# Mutating a minibinder against an Obtectomera endonuclease-reverse transcriptase

The target is an endonuclease-reverse transcriptase from Obtectomera.

Target sequence: MDGQFQLLFDKMKIEMQNQTIELTNTILDKMEEKLKPILEENKILKLKVEKLEKKVERLERDKRSNNVIIHGLAEREQSTLELIECIKKCFLDELDITIENYEINKIHRIGIRNKNQKPRPTLLSLVSGWKKTEETEESYI

Starting binder: MKFPELLESLVYFRGSNYIVVYVEDPDGERAYLYLKNKKTGSSIVIEADGESPKLLERIARHVLRRQ

Computed backbone of the complex, before any changes:
């Protein structure tokens, strides 16, 4: 009688252990299924953050554009094209510096024209890195 | 105090036809390039701030090399 009960008890114990193992594995499998998409989204978000950080750095470099304000330049131009030519002539004649059209990022007079006043200031925005290569003798021929 | 620092940053060039004066404030935030044509009496002031003082410095150095 005791041997029959012990055998039955051992079989029940083994079955309960097997059910516990199976449940544990099922839970772990379900957790892995839920974690995989979260980990993948984390990877994607990290790549997006890196891309955005590079874009921010590029935009901040562009904000450091070479802007100057020129006072005392006579207002004889009738168009932006004529203002460009006035600036190019001024730099060539006064500074011995040649400015090409592609080097000018933006140019315009500042403020409202006043008939009885001195010439309005001119905003001149030159491209980033304008004439930097002239600072080094090593840049050669 | 500011005057000695401004004087240390002062760079100028004198040519036959014009006068060039470069001035930088002590903080390096602003710079000015003054150009006066001696024949016509006209004057031009070029002003920069922020990152642009380096542009004016490059211009001034270019002018100084060409004298």
């Amino acid at each position: 009688m005791d041997g029959q009960f012990q055998l039955l008890f051992d079989k029940m114990k083994i079955e309960m252990q097997n059910q516990t193992i199976e449940l544990t594995n099922t839970i772990l499998d379900k957790m892995e299924e839920k974690l995989k998409p979260i980990l993948e989204e984390n990877k994607i978000l990290k790549l997006k953050v890196e891309k955005l950080e590079k874009k921010v750095e590029r935009l901040e470099r562009d904000k450091r554009s070479n802007n100057v304000i020129i006072h005392g330049l006579a207002e004889r131009e009738q168009s932006t094209l004529e203002l460009i030519e006035c600036i190019k002539k001024c730099f060539l004649d006064e500074l011995d510096i040649t400015i090409e059209n592609y080097e000018i990022n933006k140019i315009h007079r500042i403020g409202i024209r006043n008939k009885n006043q001195k010439p309005r200031p001119t905003l001149l925005s030159l491209v980033s890195g304008w004439k930097k290569t002239e600072e080094t003798e090593e840049s050669y021929i | 105090m500011k005057f000695p620092e401004l004087l240390e940053s002062l760079v100028y060039f004198r040519g036959s036809n014009y006068i060039v004066v470069y001035v930088e404030d002590p903080d390096g935030e602003r710079a000015y390039l003054y150009l006066k044509n001696k024949k016509t009496g006209s004057s031009i002031v070029i002003e920069a701030d922020g990152e642009s003082p380096k542009l004016l410095e490059r211009i001034a150095r270019h002018v100084l090399r060409r004298q």

All structures and binding outcomes here are computed predictions, not laboratory measurements.

## 1. Glu47Ile

Glu47Ile, on the binder's fourth strand, ranks about level with the starting design, which remains the incumbent. Isoleucine loses glutamate's hydrogen bond to target His71 but still touches that ring and keeps the backbone pairing with target Ile69. The main chain probably matters most here.

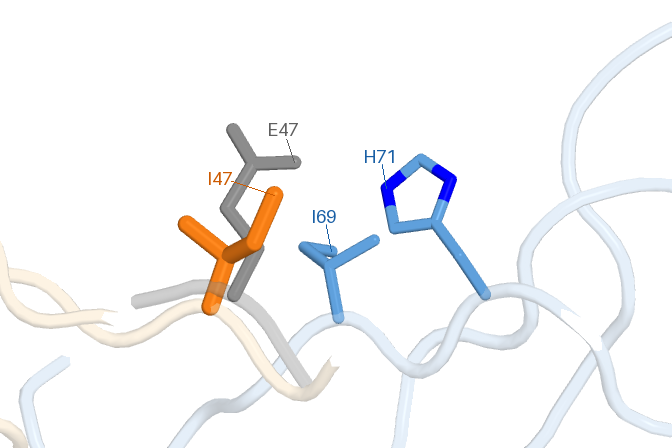
Glu47Ile beside target Ile69 and His71, with the old side chain gray, the new one orange and target residues blue. The close-ups each come from a single predicted structure, whose polar contacts are dashed; the text goes by what most predictions agree on, which may be fewer bonds.

## 2. Leu55Asp

Leu55Asp, in the binder's helix, ranks lower. Leucine rests against target Asn66, Val68, Leu126 and Trp130, whereas the aspartate variant cannot be placed reliably. Burying a charge in this largely hydrophobic patch is probably costly.

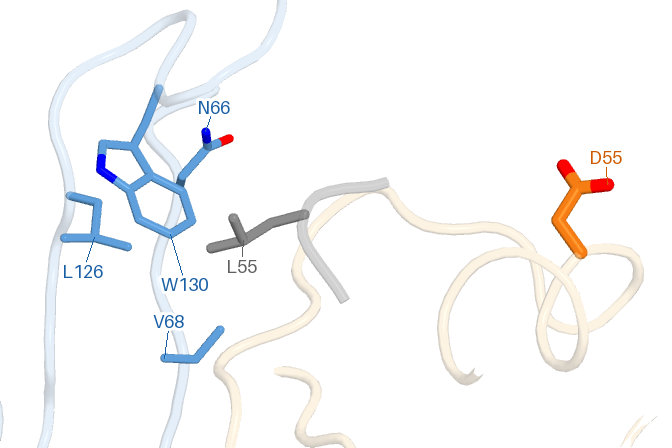
Leu55Asp overlaid on the earlier pose, with target Asn66, Val68, Leu126 and Trp130.

## 3. His62Leu

His62Leu, further along the helix, ranks far higher and becomes the incumbent. Histidine touches target Ile97 and hydrogen-bonds to target Glu134 and the Asp96 backbone. Leucine gives up those bonds and nestles against target Ile97, Trp130 and Lys131, suggesting that this site prefers nonpolar packing. Binder Arg61 also gains a salt bridge to target Glu135.

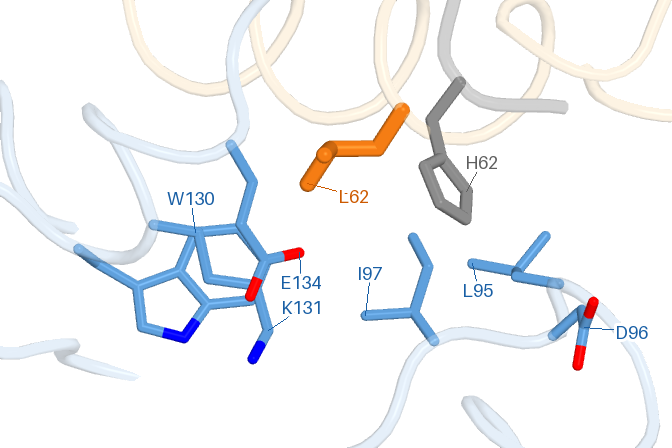
His62Leu among target Asp96, Ile97, Trp130, Lys131 and Glu134.

## 4. Arg61Gln and Leu62Tyr

Together, Arg61Gln and Leu62Tyr make a much poorer predicted binder. Glutamine drops the salt bridge to target Glu135, while tyrosine keeps target Ile97 and Lys131 but loses Trp130. The larger ring may fit less well, though the two effects are not separated.

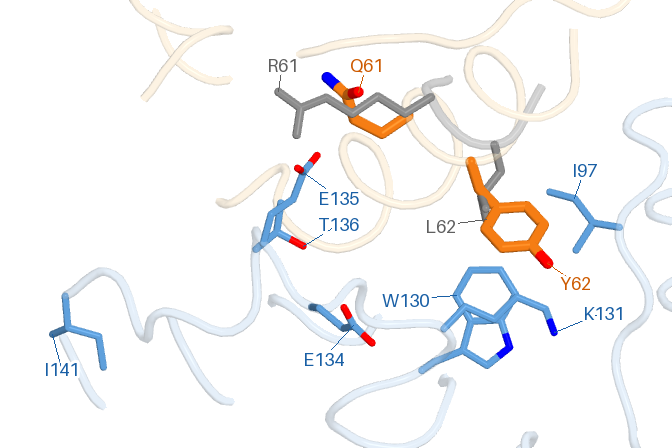
Leu62Tyr and Arg61Gln near target Ile97, Trp130, Lys131 and Glu135.

## 5. Pro26Leu and Asp49Gly

The calculation strongly disfavors Pro26Leu with Asp49Gly. Binder loop position 26 has no stable target contact either way. On the fourth strand, glycine removes aspartate's contacts with target Arg64 and Asn67, although neighboring binder residues pick up both partners. Either mutation could also loosen the backbone.

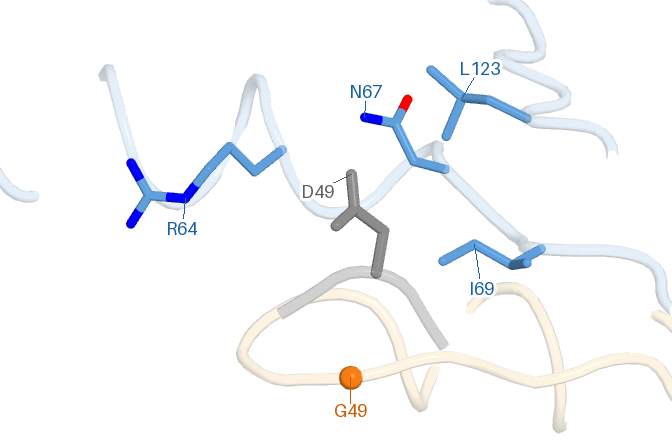
Asp49Gly beside target Arg64 and Asn67.

## 6. Ile59Met

The predicted effect of Ile59Met is negative. This helix position originally touches target Trp130, and methionine reaches target Val68 and Phe91 as well. The contacts do not explain the drop.

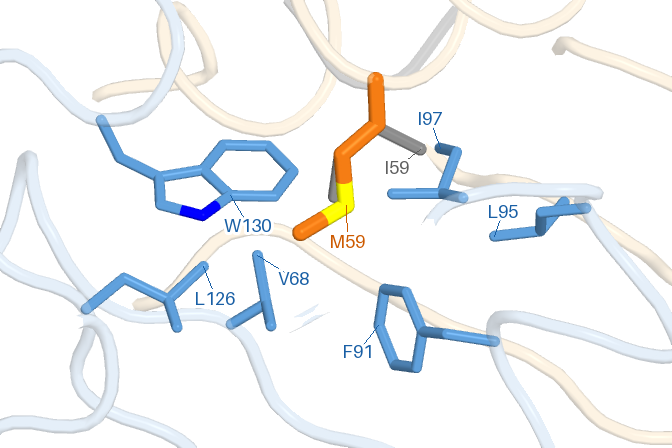
Ile59Met with target Val68, Phe91 and Trp130.

## 7. Leu35Ala, Glu47Asp and Leu55Val

Combining Leu35Ala, Glu47Asp and Leu55Val ranks far lower, with no dependable pose. All three shorten interface side chains: in the incumbent, Leu35 meets target Leu95, Glu47 bonds to target His71, and Leu55 covers the patch around target Val68. Lost reach is a plausible shared cause.

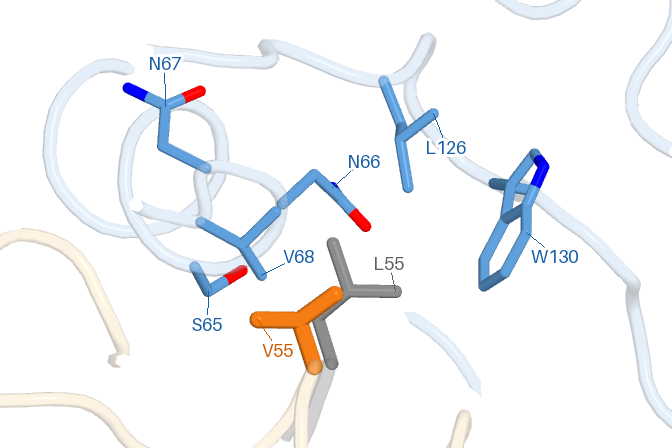
Leu55Val facing target Val68, Leu126 and Trp130.

## 8. Tyr18Trp, Leu56Tyr and Arg65Ala

The variant with Tyr18Trp, Leu56Tyr and Arg65Ala is heavily disfavored by the calculation. In the incumbent, Tyr18 bonds to the target's Glu94 backbone, Leu56 grazes target Val68, and Arg65 pairs with target Glu134. Added bulk or lost polar bonds could be responsible, but the new pose is too uncertain to tell.

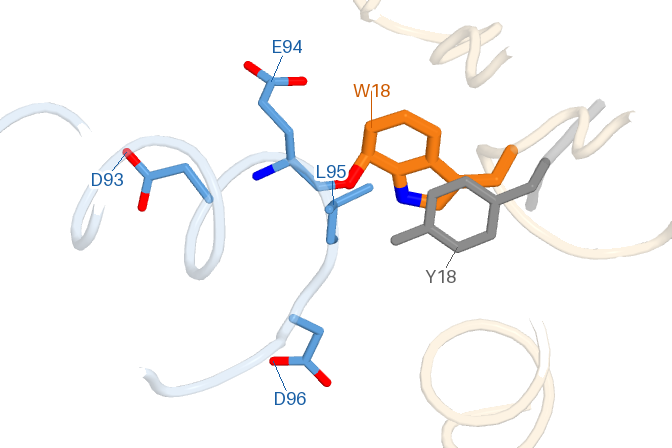
Tyr18Trp near target Glu94 and Leu95.

## 9. Leu55Ser and Arg61Pro

Leu55Ser plus Arg61Pro has a large negative predicted effect and leaves the binder's placement unresolved. Serine takes away the hydrophobic side chain facing target Leu126 and Trp130. Proline cannot reproduce the salt bridge to target Glu135 and may distort the binder's helix.

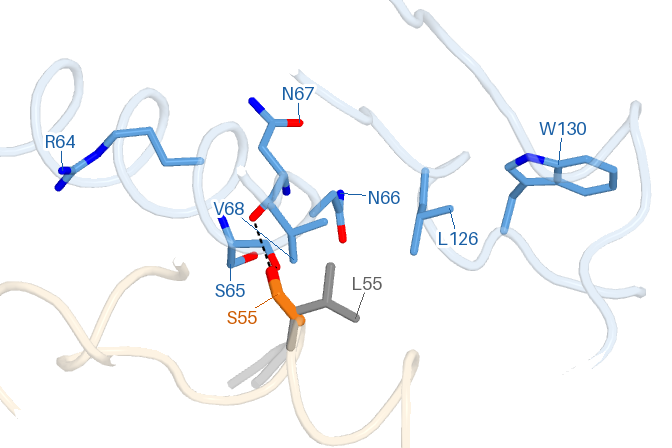
Leu55Ser with target Val68, Leu126 and Trp130.

## 10. Asn37Lys, Ser42Asn and Leu62Glu

With Asn37Lys, Ser42Asn and Leu62Glu, the design ranks far lower. Binder position 37 loses its hydrogen bond to the target's Glu94 backbone, and position 42 loses a faint contact with that residue. Binder Glu62 gains a salt bridge to target Lys131 but, like tyrosine earlier, misses target Trp130, again hinting that this packing matters.

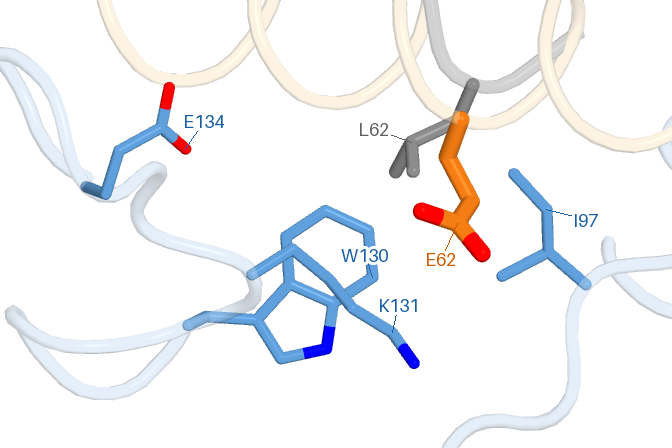
Leu62Glu among target Ile97, Trp130 and Lys131.

## 11. Ser42Tyr, Ala48Leu and Arg65His

Ser42Tyr, Ala48Leu and Arg65His yield a far poorer predicted binder without a trustworthy pose. The incumbent's Ser42 only brushes target Glu94, and its Ala48 skims target Asn67 and Ile69, so larger residues might crowd the strand. Histidine is also unlikely to preserve arginine's salt bridge to target Glu134.

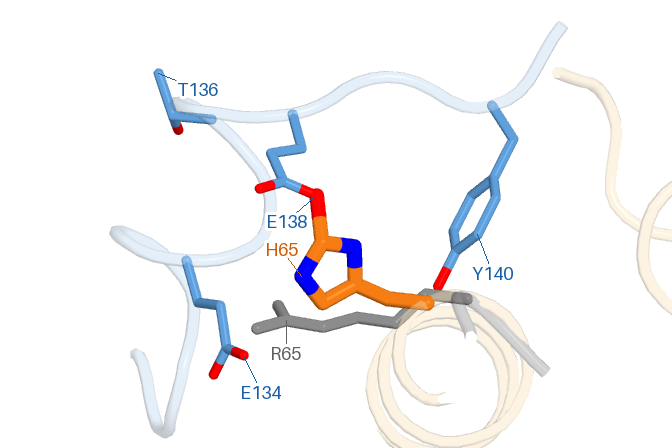
Arg65His near target Glu134 and Glu138.

## 12. Tyr18Glu and Ile59Tyr

Pairing Tyr18Glu with Ile59Tyr ranks much lower. On the binder's second strand, glutamate loses tyrosine's hold on target Glu94 and Leu95. Binder position 59 trades target Trp130 for Phe91, Leu95 and Ile97, and the pose shifts, perhaps to accommodate the ring.

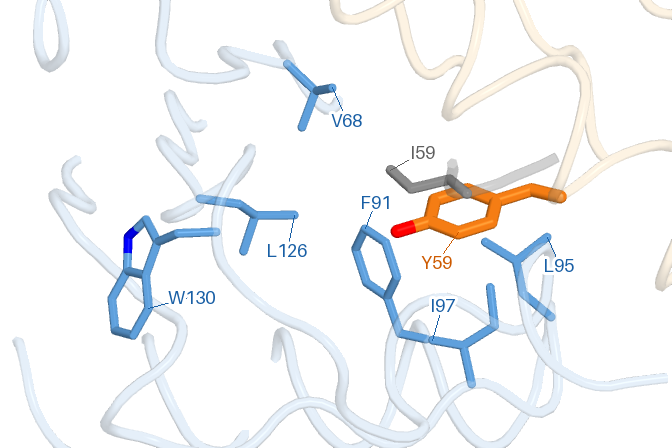
Ile59Tyr among target Phe91, Leu95, Ile97 and Trp130.

## 13. Ser43Leu and Arg61Ala

The calculation favors Ser43Leu with Arg61Ala, and both join the incumbent. Binder strand position 43 has no stable target contact before or after, and alanine reduces the salt bridge with target Glu135 to a glancing touch. That bridge appears dispensable. The contacts do not explain the gain, though alanine's preference for helices could contribute.

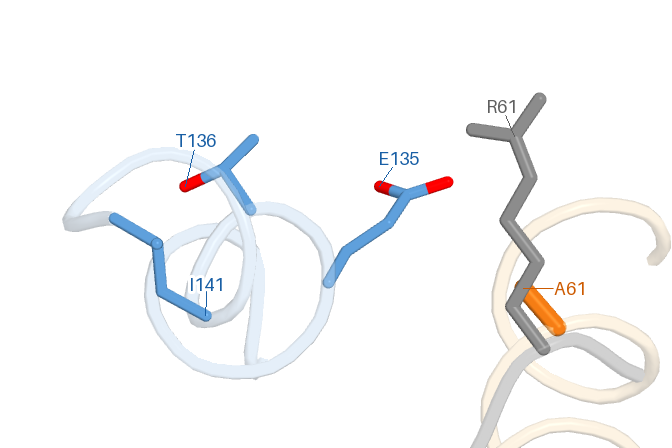
Arg61Ala beside target Glu135.

## 14. Lys54Arg, Ala61Gly and Arg65Leu

For Lys54Arg, Ala61Gly and Arg65Leu, the predicted effect is strongly negative, and no reliable pose emerges. The incumbent's Lys54 and Ala61 make little or no target contact, but its Arg65 bonds to the target's Glu134 backbone and touches target Glu138. Leucine's side chain cannot make that bond, and glycine may weaken the helix.

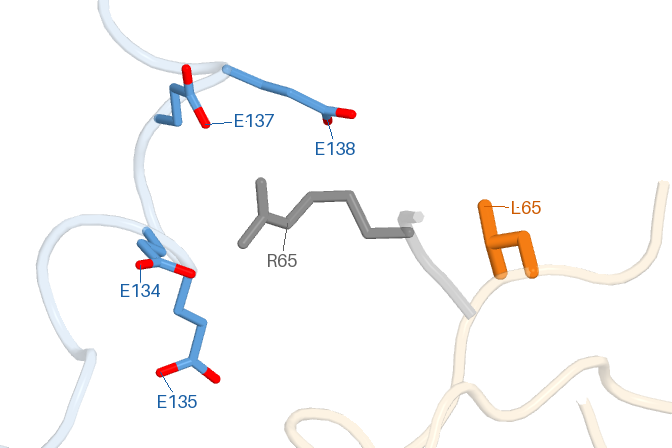
Arg65Leu overlaid on the earlier pose, with target Glu134 and Glu138.

## 15. Asp49Ser and Arg58Glu

Asp49Ser with Arg58Glu is a poorer predicted binder. Serine loses the salt bridge to target Arg64. Binder Arg58 lies along target Trp130, Lys131 and Lys132 and pairs with target Glu135, whereas glutamate only skims Trp130 and Lys132. Both original charges seem suited to their surroundings, though neither is tested alone.

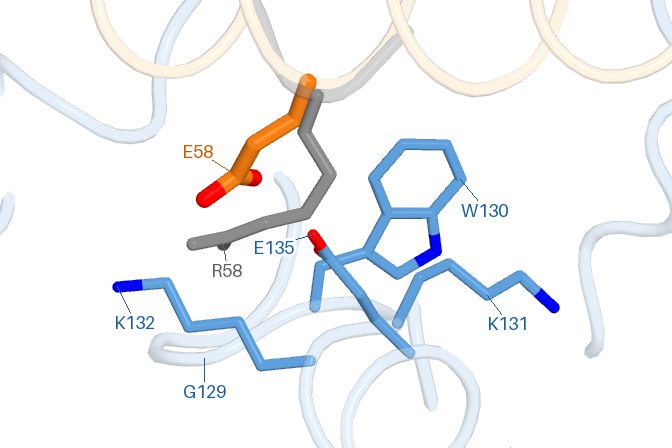
Arg58Glu near target Trp130, Lys131, Lys132 and Glu135.

## 16. Ser42Lys

Ser42Lys has an essentially neutral predicted effect, so the incumbent stays. A hydrogen bond to target Glu94 gives way to packing against the same residue, apparently an even trade.

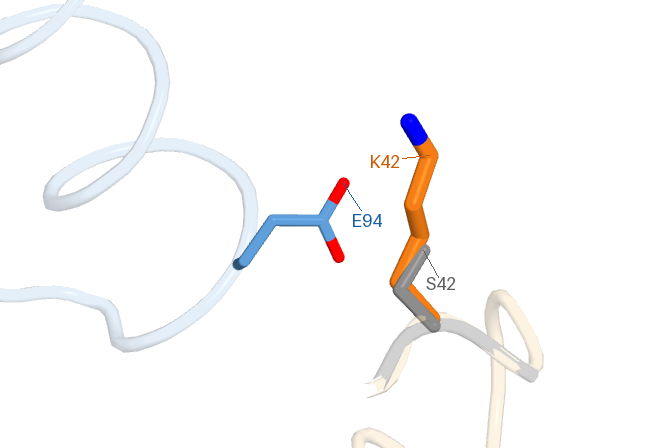
Ser42Lys beside target Glu94.

## 17. Asn37Gln, Asp49Gly and Ser52Leu

Asn37Gln, Asp49Gly and Ser52Leu together rank far lower. Glutamine loses the bond to the target's Glu94 backbone, glycine the salt bridge to target Arg64, and leucine the loop contact with target Ser65. Binder Tyr18 and Thr40 also lose hydrogen bonds to target Glu94, so the damage looks widespread.

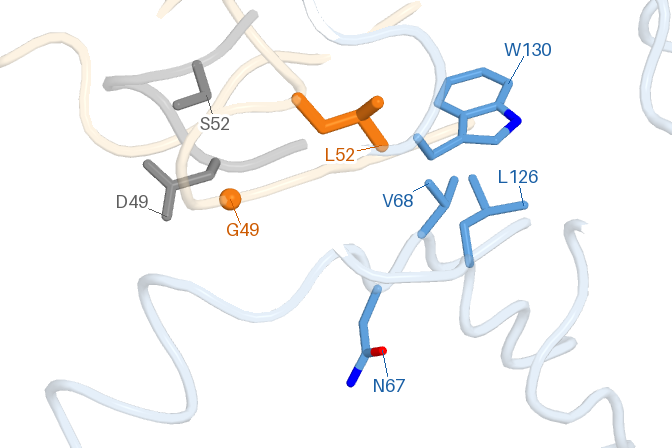
Ser52Leu and Asp49Gly near target Asn67 and Val68, with the old binder overlaid on the new pose.

## 18. Ser9Asn, Leu55Met and Arg66His

Ser9Asn, Leu55Met and Arg66His give a better predicted binder, and all three are carried forward. Binder loop position 9 stays off the interface. Methionine keeps leucine's contacts with target Asn66, Val68, Leu126 and Trp130, and its flexibility may improve the fit. Histidine gives up a bond to the target's Asp96 backbone, which binder Arg65 takes over. No single mutation can be credited.

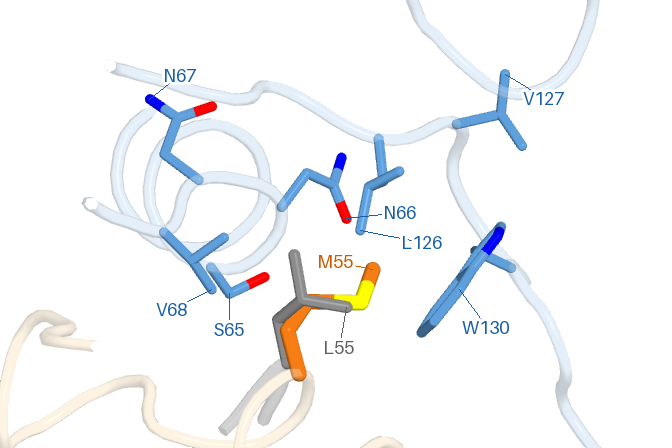
Leu55Met against target Asn66, Val68, Leu126 and Trp130.

## 19. Tyr18Lys

Tyr18Lys is disfavored by the calculation. Tyrosine bonds to the target's Glu94 backbone and leans on target Leu95, while lysine bonds to the target's Asp93 backbone and touches Glu94. The pose shifts, and binder Asn37 and Thr40 lose their bonds to target Glu94, suggesting that tyrosine helps position this edge.

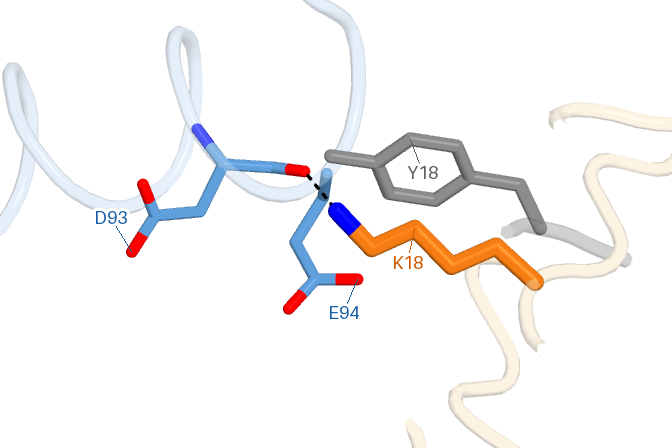
Tyr18Lys near target Asp93 and Glu94, with the old binder overlaid on the new pose.

## What this target wants from a binder

The best design is variant 18, which ranks far higher than the start and carries Ser9Asn, Ser43Leu, Leu55Met, Arg61Ala, His62Leu and Arg66His. Its interface is confidently predicted.

Final binder: MKFPELLENLVYFRGSNYIVVYVEDPDGERAYLYLKNKKTGSLIVIEADGESPKMLERIAALVLRHQ

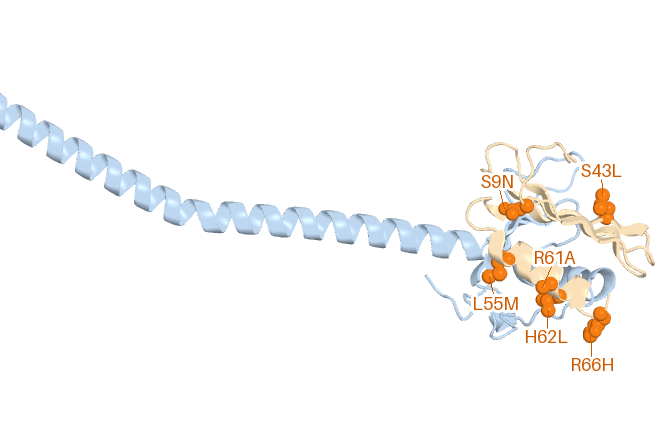
The final complex, with the target pale blue, the binder pale orange and side chains that differ from the start as orange spheres.

The predictions favor a hydrophobic helix face against target Trp130: methionine or leucine at binder position 55, isoleucine at 59 and leucine at 62, with binder Arg58 alongside. His62Leu is the only gain traced to a single mutation.

The modelled interface also rests on strand pairing, with the backbones of binder Val45 and Glu47 bonding to target His71 and Ile69, and binder Ile46 covering target Val68 and Ile70. Binder Tyr18, Leu35, Ile44 and Val63 surround target Leu95. At the polar rim, binder Tyr18, Asn37, Thr40 and Ser42 bond to target Glu94, while binder Asp49 and Arg65 pair with target Arg64 and Asp96.

The predictions disfavor aspartate at binder position 55, methionine at 59 and lysine at 18. Combined mutations suggest, less firmly, avoiding small residues at 55, tyrosine or glutamate at 62, helix breakers at 61, and replacement of binder Asn37, Asp49, Arg58 or Arg65.